An arginine near the target's N terminus sat at the middle of the site, on a strand where both chains of an antibody Fv met it. The target was a PA14 domain-containing protein from Gammaproteobacteria, possibly just one domain of it. All structures here were modelled, and every effect on binding is a prediction drawn from them, not a measurement.

Target sequence: MPRRFDIPHRHKTFSVVIADDGGLELWLDGCLRKRRDPQSRDPLYVWTNIELDWEEHHYVEARYYRRTRELKVTINGAPILESSPTMVTP

Starting VH and VL sequences: VH: QVQLVQSGAEVKKPGSSVKVSCKASGYTFTSYLISWVRQAPGQGLEYLGIINPKYGEANYNEKFKGRVTITADKSTSTAYMELSSLRSEDTAVYYCARGSILVSAEGKSFDVWGQGTMVTVSS VL: DVVMTQSPLSLPVTLGQPASISCRSSQSLLLSNRFNSYYWFQQRPGQSPRRLIYEVSNRASGVPDRFSGSGSGTDFTLKISRVEAEDVGVYYCMQRLLMPLTFGQGTKLEIK

Backbone model:
């Protein structure tokens, strides 16, 4: 089941996508930056550099655990998203 | 009975600041984003910024950089938007709306809006 | 910024007749060949905006099935199959692909 998470950061948006084939993708400002194809090992892992003002750069990293369907996203090591398959809205 | 309730109307002088509150109830406050949107009289909708209350991370419209501060208090399930250096052009109704990080077909983005807070800036 | 352009800006409609509102974005809103970050809102006189449609074509809870959305990429449409008196208000499209979030100018629907 494909899923998309939109994560605003500063004046930019990046999206983490679990694609139809189970791959993990990072999109920044509407452009695909990194993709990891599905594989047997957990987690699937992608990262990219977010170019901010001038020479300021932040790292976004995404880890997708296919067995548990959990997703963890950090920026500069700080958690900004932790999602599970049982995350339920009211 | 998911609800966002905003603070009351304010009348401000140019150059001052206003801080609008948005109290959430009926859902897990830290599981959703809170966005802020304004609407000048007779005009359309304009995005100000958004916050993730769980981590305190905020994103701002560059048009308002330096004048808008968005915060969240997890203990009271309340988000705040502060606009400084007020001008007459900032006269508007200010809304909070909850957003969802999960944007897929079952997302809860912008499904619940506060009642609006009128901010009038006049000499 | 992504510019969202609505047409028409004023839409007088006879009660019971269909209505159609177009919205065009200055760039494609399609992500991963699957997701369009696109919404329709209704704002009745004196009220807060209310979400009608999310992700192009999904009706929000409590929205009558006479409302439908369609489109992809840059061109999007909201249709009301049979306008009722309660549909009076202003309709806004919005995109969430690129920050800042941006709205169309609004389309004022009136019963003539």
């Amino acid at each position: 089941m494909p899923r998309r998470f939109d994560i605003p950061h500063r004046h930019k948006t990046f999206s983490v996508v679990i694609a139809d084939d189970g791959g993990l993708e990072l999109w920044l400002d509407g452009c695909l930056r990194k993709r990891r194809d599905p594989q047997s090992r957990d987690p699937l892992y992608v990262w990219t550099n977010i170019e901010l003002d001038w020479e300021e750069h932040h790292y976004v990293e995404a880890r997708y655990y296919r067995r548990t369907r959990e997703l963890k996203v950090t920026i500069n090591g700080a958690p900004i998203l932790e999602s599970s398959p049982t995350m339920v809205t009211p | 009975q998911v609800q966002l309730v905003q603070s009351g109307a304010e009348v401000k002088k140019p150059g001052s600041s206003v801080k609008v509150s948005c109290k959430a109830s009926g859902y897990t406050f830290t599981s959703y984003l809170i966005s802020w949107v304004r609407q000048a009289p007779g005009q359309g909708l304009e995005y100000l910024g958004i916050i993730n209350p769980k981590y305190g991370e905020a994103n701002y419209n560059e048009k308002f950089k330096g004048r808008v501060t968005i915060t969240a208090d997890k203990s009271t399930s309340t988000a705040y938007m502060e606009l400084s250096s007020l001008r007459s052009e900032d006269t508007a109704v200010y809304y909070c709306a909850r957003g969802s990080i999960l944007v897929s077909a079952e997302g809860k983005s912008f499904d619940v809006w506060g009642q609006g807070t009128m901010v009038t800036v006049s000499s | 910024d992504v510019v969202m352009t609505q047409s028409p800006l004023s839409l007088p409609v006879t009660l019971g007749q269909p209505a159609s509102i177009s919205c065009r974005s200055s760039q494609s809103l399609l992500l991963s060949n699957r997701f369009n970050s696109y919404y329709w809102f209704q704002q009745r006189p004196g009220q807060s905006p209310r979400r009608l449609i999310y992700e192009v074509s999904n009706r929000a809870s409590g929205v009558p099935d006479r409302f439908s959305g369609s489109g992809s990429g840059t061109d999007f449409t909201l249709k009301i199959s049979r306008v009722e008196a309660e549909d009076v208000g202003v309709y806004y499209c919005m995109q969430r692909l690129l920050m800042p979030l941006t709205f169309g100018q609004g389309t004022k629907l009136e019963i003539k």

Numbering runs sequentially along each chain and follows no antibody scheme. Binder residues are marked VH or VL, and unmarked residues belong to the target.

That arginine was Arg4. In the starting model, CDR-H3 ran alongside its strand, with the backbones of VH Val103 and VH Ile101 hydrogen bonded to those of Arg4 and Asp6. CDR-L1 also touched Arg4 and spread across Pro2, Asp20, Glu25 and Trp27. CDR-H2 met the loop from Pro8 to Arg10 and a nonpolar patch at Pro79 and Ile80, while CDR-L3 reached Pro8, Asp29 and Gly30. Each variant was made from the current lead, initially this design, and compared with it.

VL Leu31→Tyr was predicted to make the binder bind much worse. The leucine, in CDR-L1, had nestled against Arg4, Trp27 and Gly30, and with tyrosine there the complex could not be placed reliably. A compact aliphatic side chain suits the face of a tryptophan and the hydrocarbon stem of an arginine, and the longer, rigid ring probably did not fit between them.

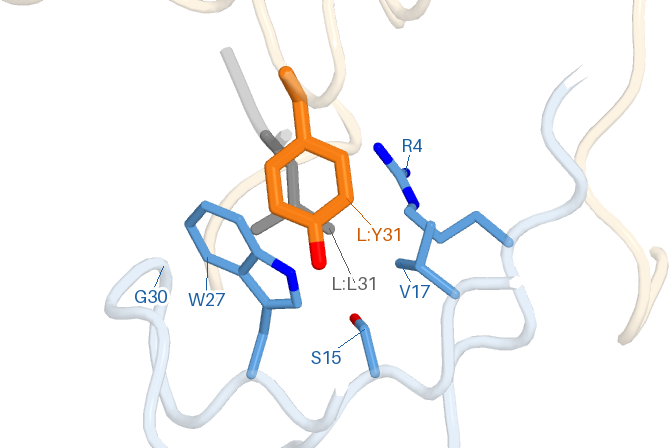
VL Leu31→Tyr is shown with the old side chain in gray, the new one in orange, and target Arg4, Ser15, Val17, Trp27 and Gly30 in blue. In every panel, a dashed line is a polar contact in that particular model; the text counts only contacts that most of the models share.

The VL Phe35→Asp variant, modelled with the target, appeared to be a weaker binder. This CDR-L1 phenylalanine had rested against Pro2 and Arg4, whereas the variant gave no dependable pose. An aspartate might seem a natural partner for arginine, but the result suggested that a broad nonpolar ring was worth more here than a possible charge pair.

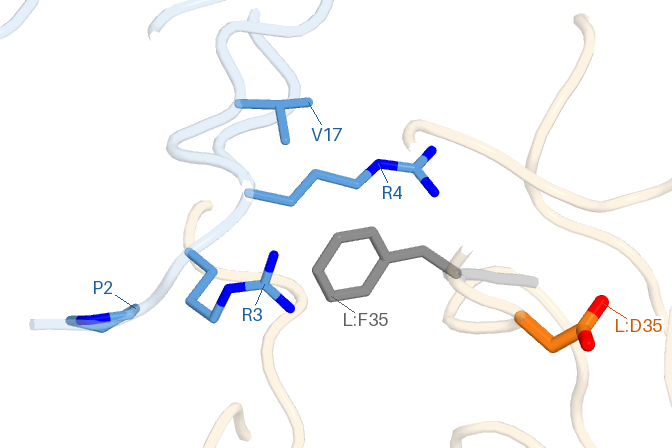
VL Phe35→Asp is shown with target Pro2, Arg3, Arg4 and Val17.

The computed effect of VL Leu97→Phe was about neutral for binding. Both side chains lay against Gly30 from CDR-L3. Elsewhere, VH Asn59 left Pro8 and moved its hydrogen bond from the backbone of Arg10 to that of His11, VL Met99 reached Thr13, and VL Leu31 lost touch with Gly30. The position seemed to accept a larger nonpolar residue without profiting from it, and the replacement was not carried forward.

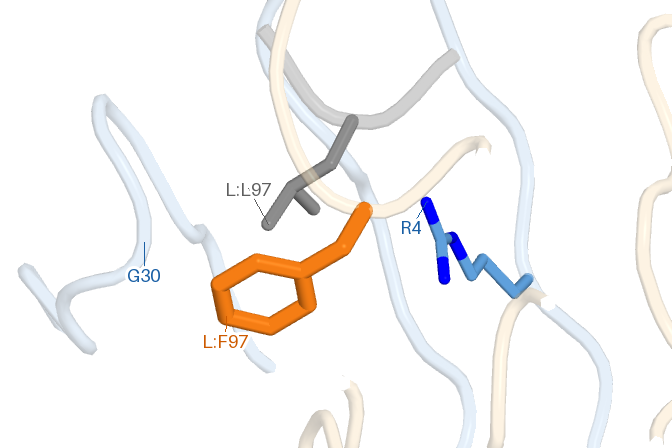
VL Leu97→Phe is shown beside target Arg4 and Gly30.

Against the current lead, the VL Leu31→Asp variant was predicted to bind more weakly. No trustworthy arrangement took the place of the leucine's contacts with Arg4, Trp27 and Gly30. The penalty was smaller than for tyrosine, and together the two results suggested a need for both moderate size and nonpolar character. Again, an acid near Arg4 was not rewarded.

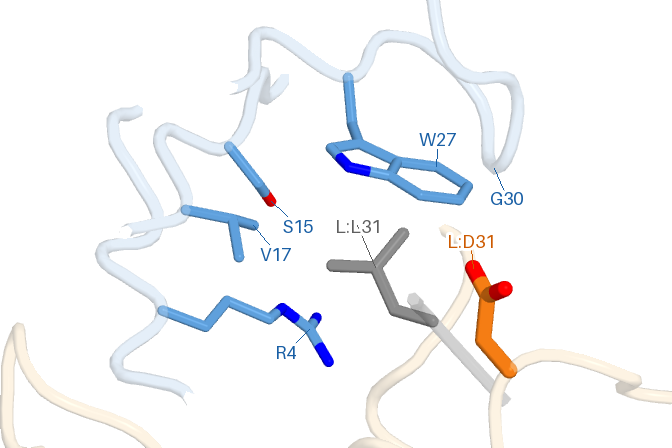
VL Leu31→Asp is shown among target Arg4, Ser15, Val17, Trp27 and Gly30.

With VH Asn59→Lys/VH Ser104→Trp/VL Leu31→Glu, the binder was expected to bind far less tightly. VH Asn59 in CDR-H2 had touched Pro8 and hydrogen bonded to the Arg10 backbone, VH Ser104 in CDR-H3 had bonded to the Arg4 backbone, and VL Leu31 had lain against Arg4, Trp27 and Gly30. The variant's pose was too uncertain to read. Tryptophan may have crowded the target strand, and glutamate put charge where aspartate had already fared poorly, but the loss could not be assigned to any one replacement.

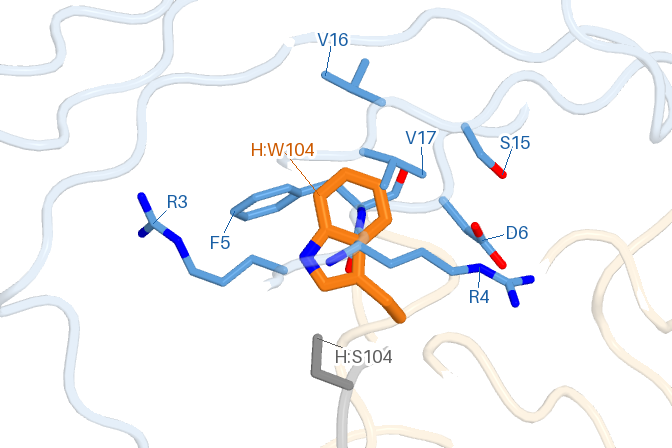
VH Ser104→Trp is shown with the variant laid onto the earlier design's pose, near target Arg3, Arg4, Phe5, Asp6, Ser15, Val16 and Val17.

VL Arg34→Gly made predicted binding much worse. From CDR-L1, the arginine had leaned on Pro2 and formed a salt bridge with Asp20, and without it the binder found no convincing position. Glycine can supply neither the packing nor the charge, and its flexibility may also have loosened a loop that carried several other contacting residues.

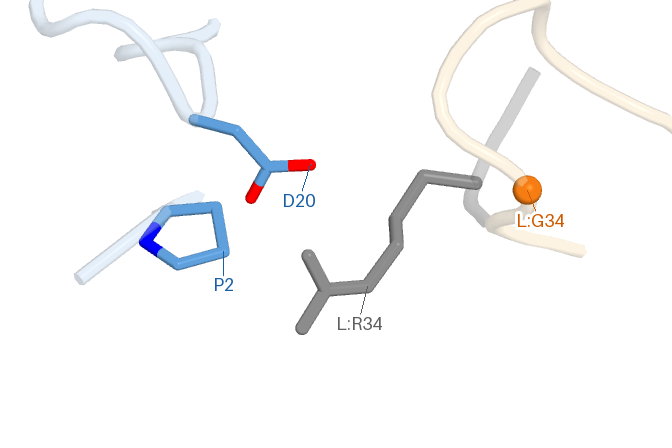
VL Arg34→Gly is shown with the variant laid onto the earlier design's pose, beside target Pro2 and Asp20.

Modelled in complex, the VH Ser104→Pro variant looked like a far weaker binder. The serine had hydrogen bonded to the Arg4 backbone, next to the stretch where CDR-H3 paired with the target strand. Proline has neither a hydroxyl nor a backbone amide hydrogen, and it restricts the shape of the chain. It probably disturbed that pairing, although there was no reliable pose to confirm this.

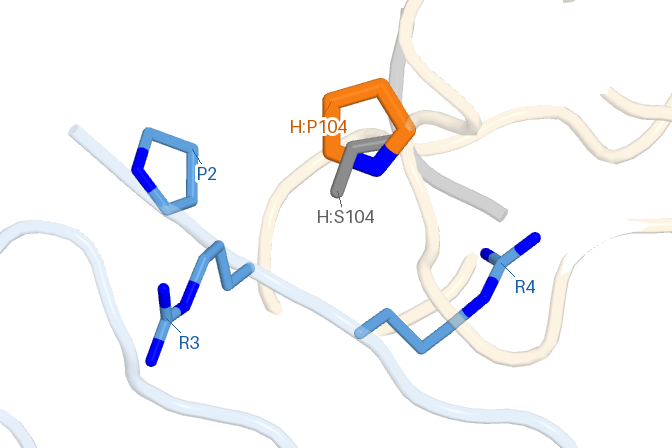
VH Ser104→Pro is shown with target Pro2, Arg3 and Arg4.

For VH Ile101→Leu, the computed effect on binding was favorable. This CDR-H3 position kept its backbone hydrogen bond with Asp6 and its contact with Leu81, while the side chain exchanged Phe5 for Ile7. VH Tyr32 also lost contact with Thr89. Leucine is the same size as isoleucine but branches farther from the backbone, which may have fitted this nonpolar patch more comfortably. The variant became the current lead.

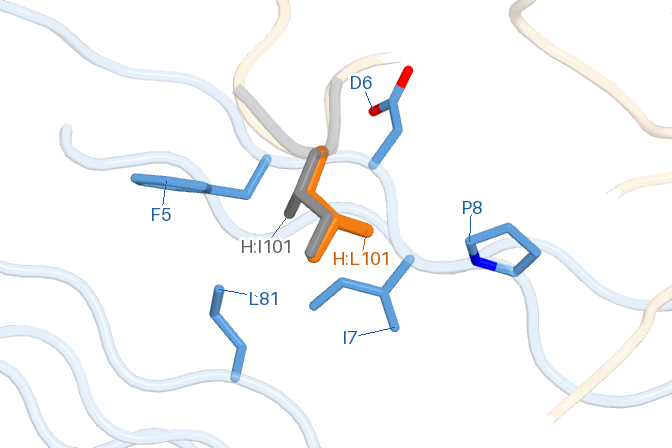
VH Ile101→Leu is shown with target Phe5, Asp6, Ile7, Pro8 and Leu81.

Compared with that lead, the VH Tyr55→Asp variant had weaker predicted binding. The CDR-H2 tyrosine had covered Pro79 and Ile80, and the aspartate variant could not be positioned with confidence. Those target side chains offer a carboxylate no partner, so the likely cost was the exchange of nonpolar packing for a poorly satisfied charge.

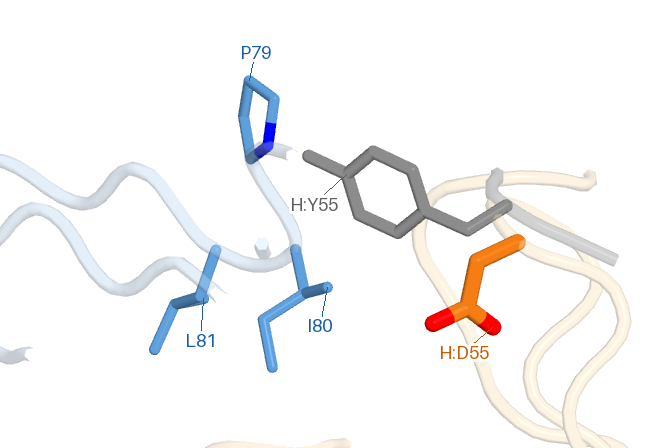
VH Tyr55→Asp is shown next to target Pro79, Ile80 and Leu81.

With VL Met99→Tyr, the binder was expected to bind more tightly. In the current lead, this CDR-L3 methionine had touched Pro8 and Lys12. Tyrosine instead lay against Asp6 and Thr13 and hydrogen bonded to Asp6, suggesting that a ring with a polar tip suited this partly polar spot.

The pose shifted too, so the gain may not have been purely local. VH Glu57 reached Ile80, VH Ser104 bonded to the Pro2 backbone, and VH Asn59 switched from the Arg10 backbone to that of His11. Meanwhile VH Leu101 drew away from Ile7, and VL Leu31 from Arg4. The variant became the current lead, retaining VH Leu101.

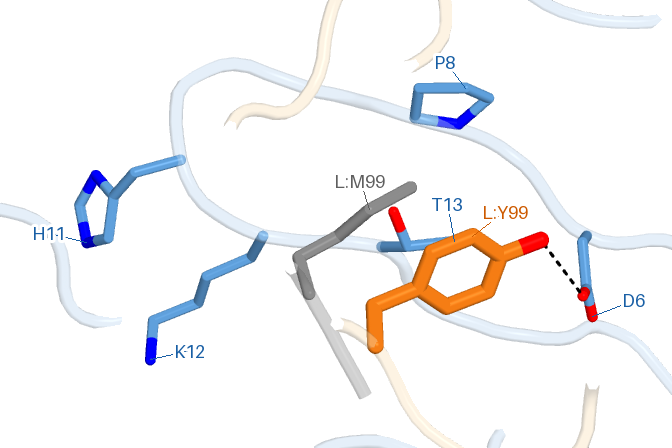
VL Met99→Tyr is shown with target Asp6, Pro8, His11, Lys12 and Thr13.

VL Arg34→Gly, made this time in the new lead, was predicted to make the binder bind much worse. In the shifted pose, the arginine had formed a salt bridge with Glu25 while lying close to the like charge of target Arg35. Removing it again left no credible pose. Any relief from repulsion was apparently outweighed by the loss of the charge pair or by a more flexible loop.

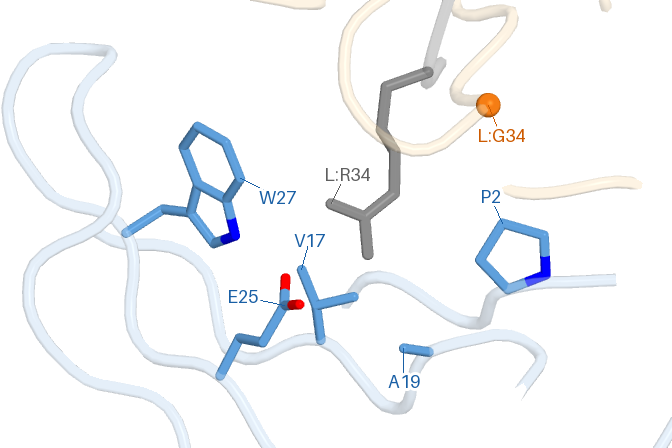
VL Arg34→Gly is shown with target Pro2, Val17, Ala19, Glu25 and Trp27.

The VH Glu57→Lys/VH Glu106→Ser/VL Tyr38→Leu variant, modelled with the target, appeared to be a stronger binder. VH Glu57 in CDR-H2 had contacted His9 and Ile80 and hydrogen bonded to His9 and the Arg10 backbone, whereas the lysine only grazed Pro8. VH Glu106 in CDR-H3 had just brushed Thr89, and the serine made no lasting contact. Neither residue at VL position 38, in CDR-L1, consistently met the target.

The new contacts arose elsewhere. VH Leu33 settled on Pro8, VH Ala58 paired backbone to backbone with Arg10, and VH Asn59 returned from the His11 backbone to that of Arg10. The bond from VH Ser104 to Pro2 and the salt bridge from VL Arg34 to Glu25 disappeared. A reseating of CDR-H2 may have helped, but the contacts did not clearly explain the gain, and none of the replacements was tested alone. All three were carried into the current lead.

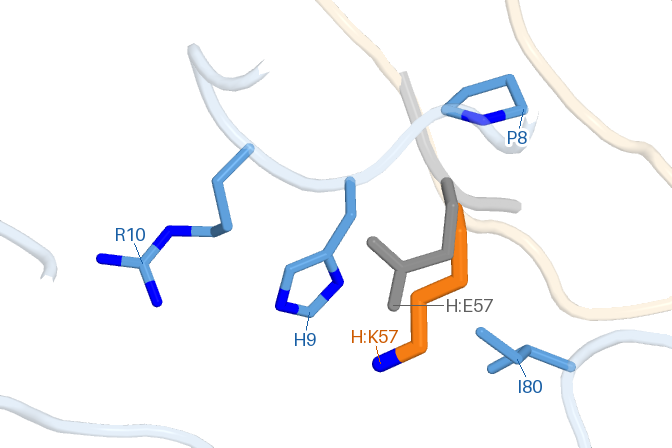
VH Glu57→Lys is shown with target Pro8, His9, Arg10 and Ile80.

The computed effect of VL Ser32→Ile was strongly unfavorable for binding. This CDR-L1 serine had hydrogen bonded to Glu25 while tucked against Trp27, and the variant yielded no well-defined complex. Isoleucine lacks the hydroxyl, and its branched bulk was probably hard to accommodate beside the acid and the ring.

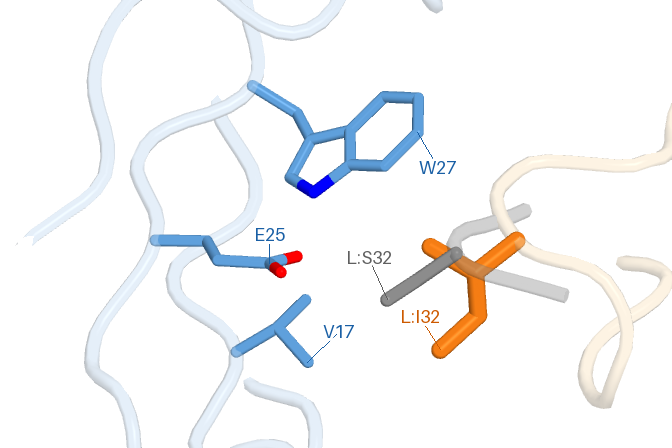
VL Ser32→Ile is shown with target Val17, Glu25 and Trp27.

Set against the current lead, the VH Leu102→Trp variant was predicted to bind far more weakly. The CDR-H3 leucine had lain against Arg3 and Phe5. Tryptophan kept Phe5 but traded Arg3 for Val88, and VL Leu31 lost Gly30. The larger ring may have strained the fit along the strand, though these modest contact changes did not account for so large a loss.

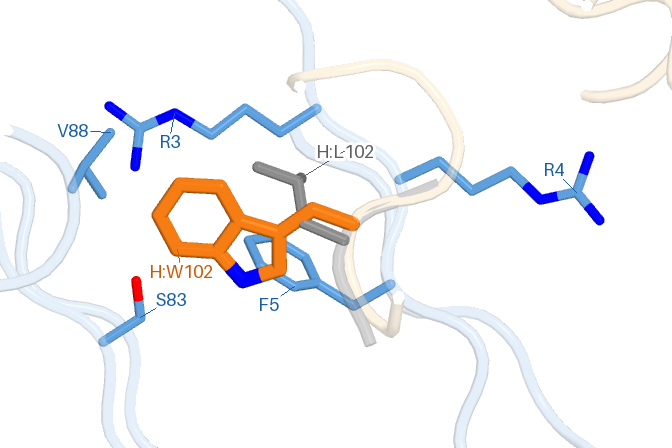
VH Leu102→Trp is shown with target Arg3, Arg4, Phe5, Ser83 and Val88.

With VH Ala58→Asp, the binder was expected to bind less tightly. The alanine's backbone, in CDR-H2, had hydrogen bonded to that of Arg10. Aspartate made only glancing contact with that residue, and a new contact between VH Asn59 and Pro8 did not make up the difference. Backbone alignment seemed to matter more here than an opposite charge near the arginine.

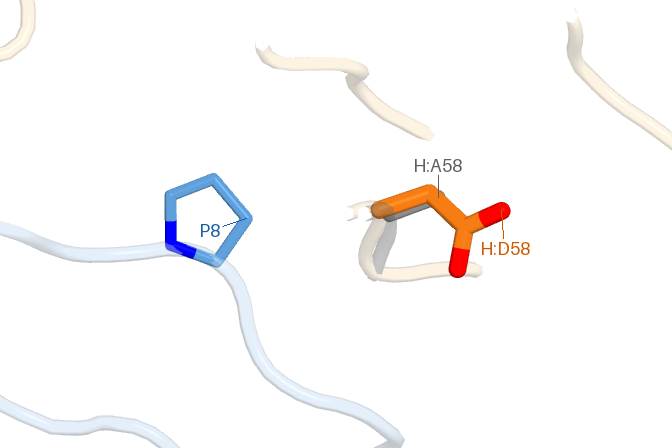
VH Ala58→Asp is shown with target Pro8.

The best design overall carried VH Glu57→Lys/VH Ile101→Leu/VH Glu106→Ser/VL Tyr38→Leu/VL Met99→Tyr. It was predicted to bind far better than the starting design, with moderate confidence in its modelled interface.

Final VH and VL sequences: VH: QVQLVQSGAEVKKPGSSVKVSCKASGYTFTSYLISWVRQAPGQGLEYLGIINPKYGKANYNEKFKGRVTITADKSTSTAYMELSSLRSEDTAVYYCARGSLLVSASGKSFDVWGQGTMVTVSS VL: DVVMTQSPLSLPVTLGQPASISCRSSQSLLLSNRFNSLYWFQQRPGQSPRRLIYEVSNRASGVPDRFSGSGSGTDFTLKISRVEAEDVGVYYCMQRLLYPLTFGQGTKLEIK

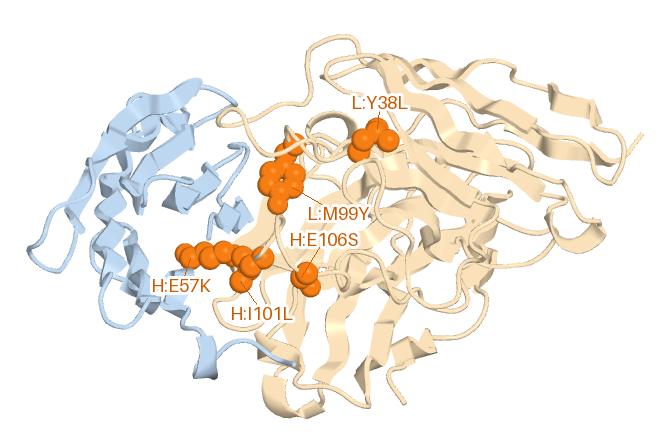
The whole final complex is shown with the target in pale blue, the binder in pale orange and the side chains that differ from the start as orange spheres.

Taken together, the predictions favored a binder that paired CDR-H3 with the target backbone at Arg4 and Asp6, with leucines at VH 101 and 102 and a small hydrogen bond donor at VH 104. In CDR-L1 they favored a compact nonpolar residue at VL 31, a small hydroxyl at VL 32 for Glu25, an aromatic ring at VL 35, and arginine at VL 34, which paired with Asp20 in the final model. Tyrosine was preferred to methionine at VL 99, where it ended up against Thr13 while VL Arg96 formed a salt bridge with Asp6. CDR-H2 did best with an aromatic VH 55 over Pro79 and Ile80, and with VH Ala58 and VH Asn59 holding the Arg10 backbone. VH Lys57, VH Ser106 and VL Leu38 were supported only as a set.

The predictions disfavored extra bulk at VL 31, VL 32 and VH 102, proline at VH 104, and glycine at VL 34. They also went against aspartate at VL 31, VL 35, VH 55 and VH 58. Despite their charge, Arg4 and Arg10 were better met by close packing and hydrogen bonds than by any of the acids tried near them.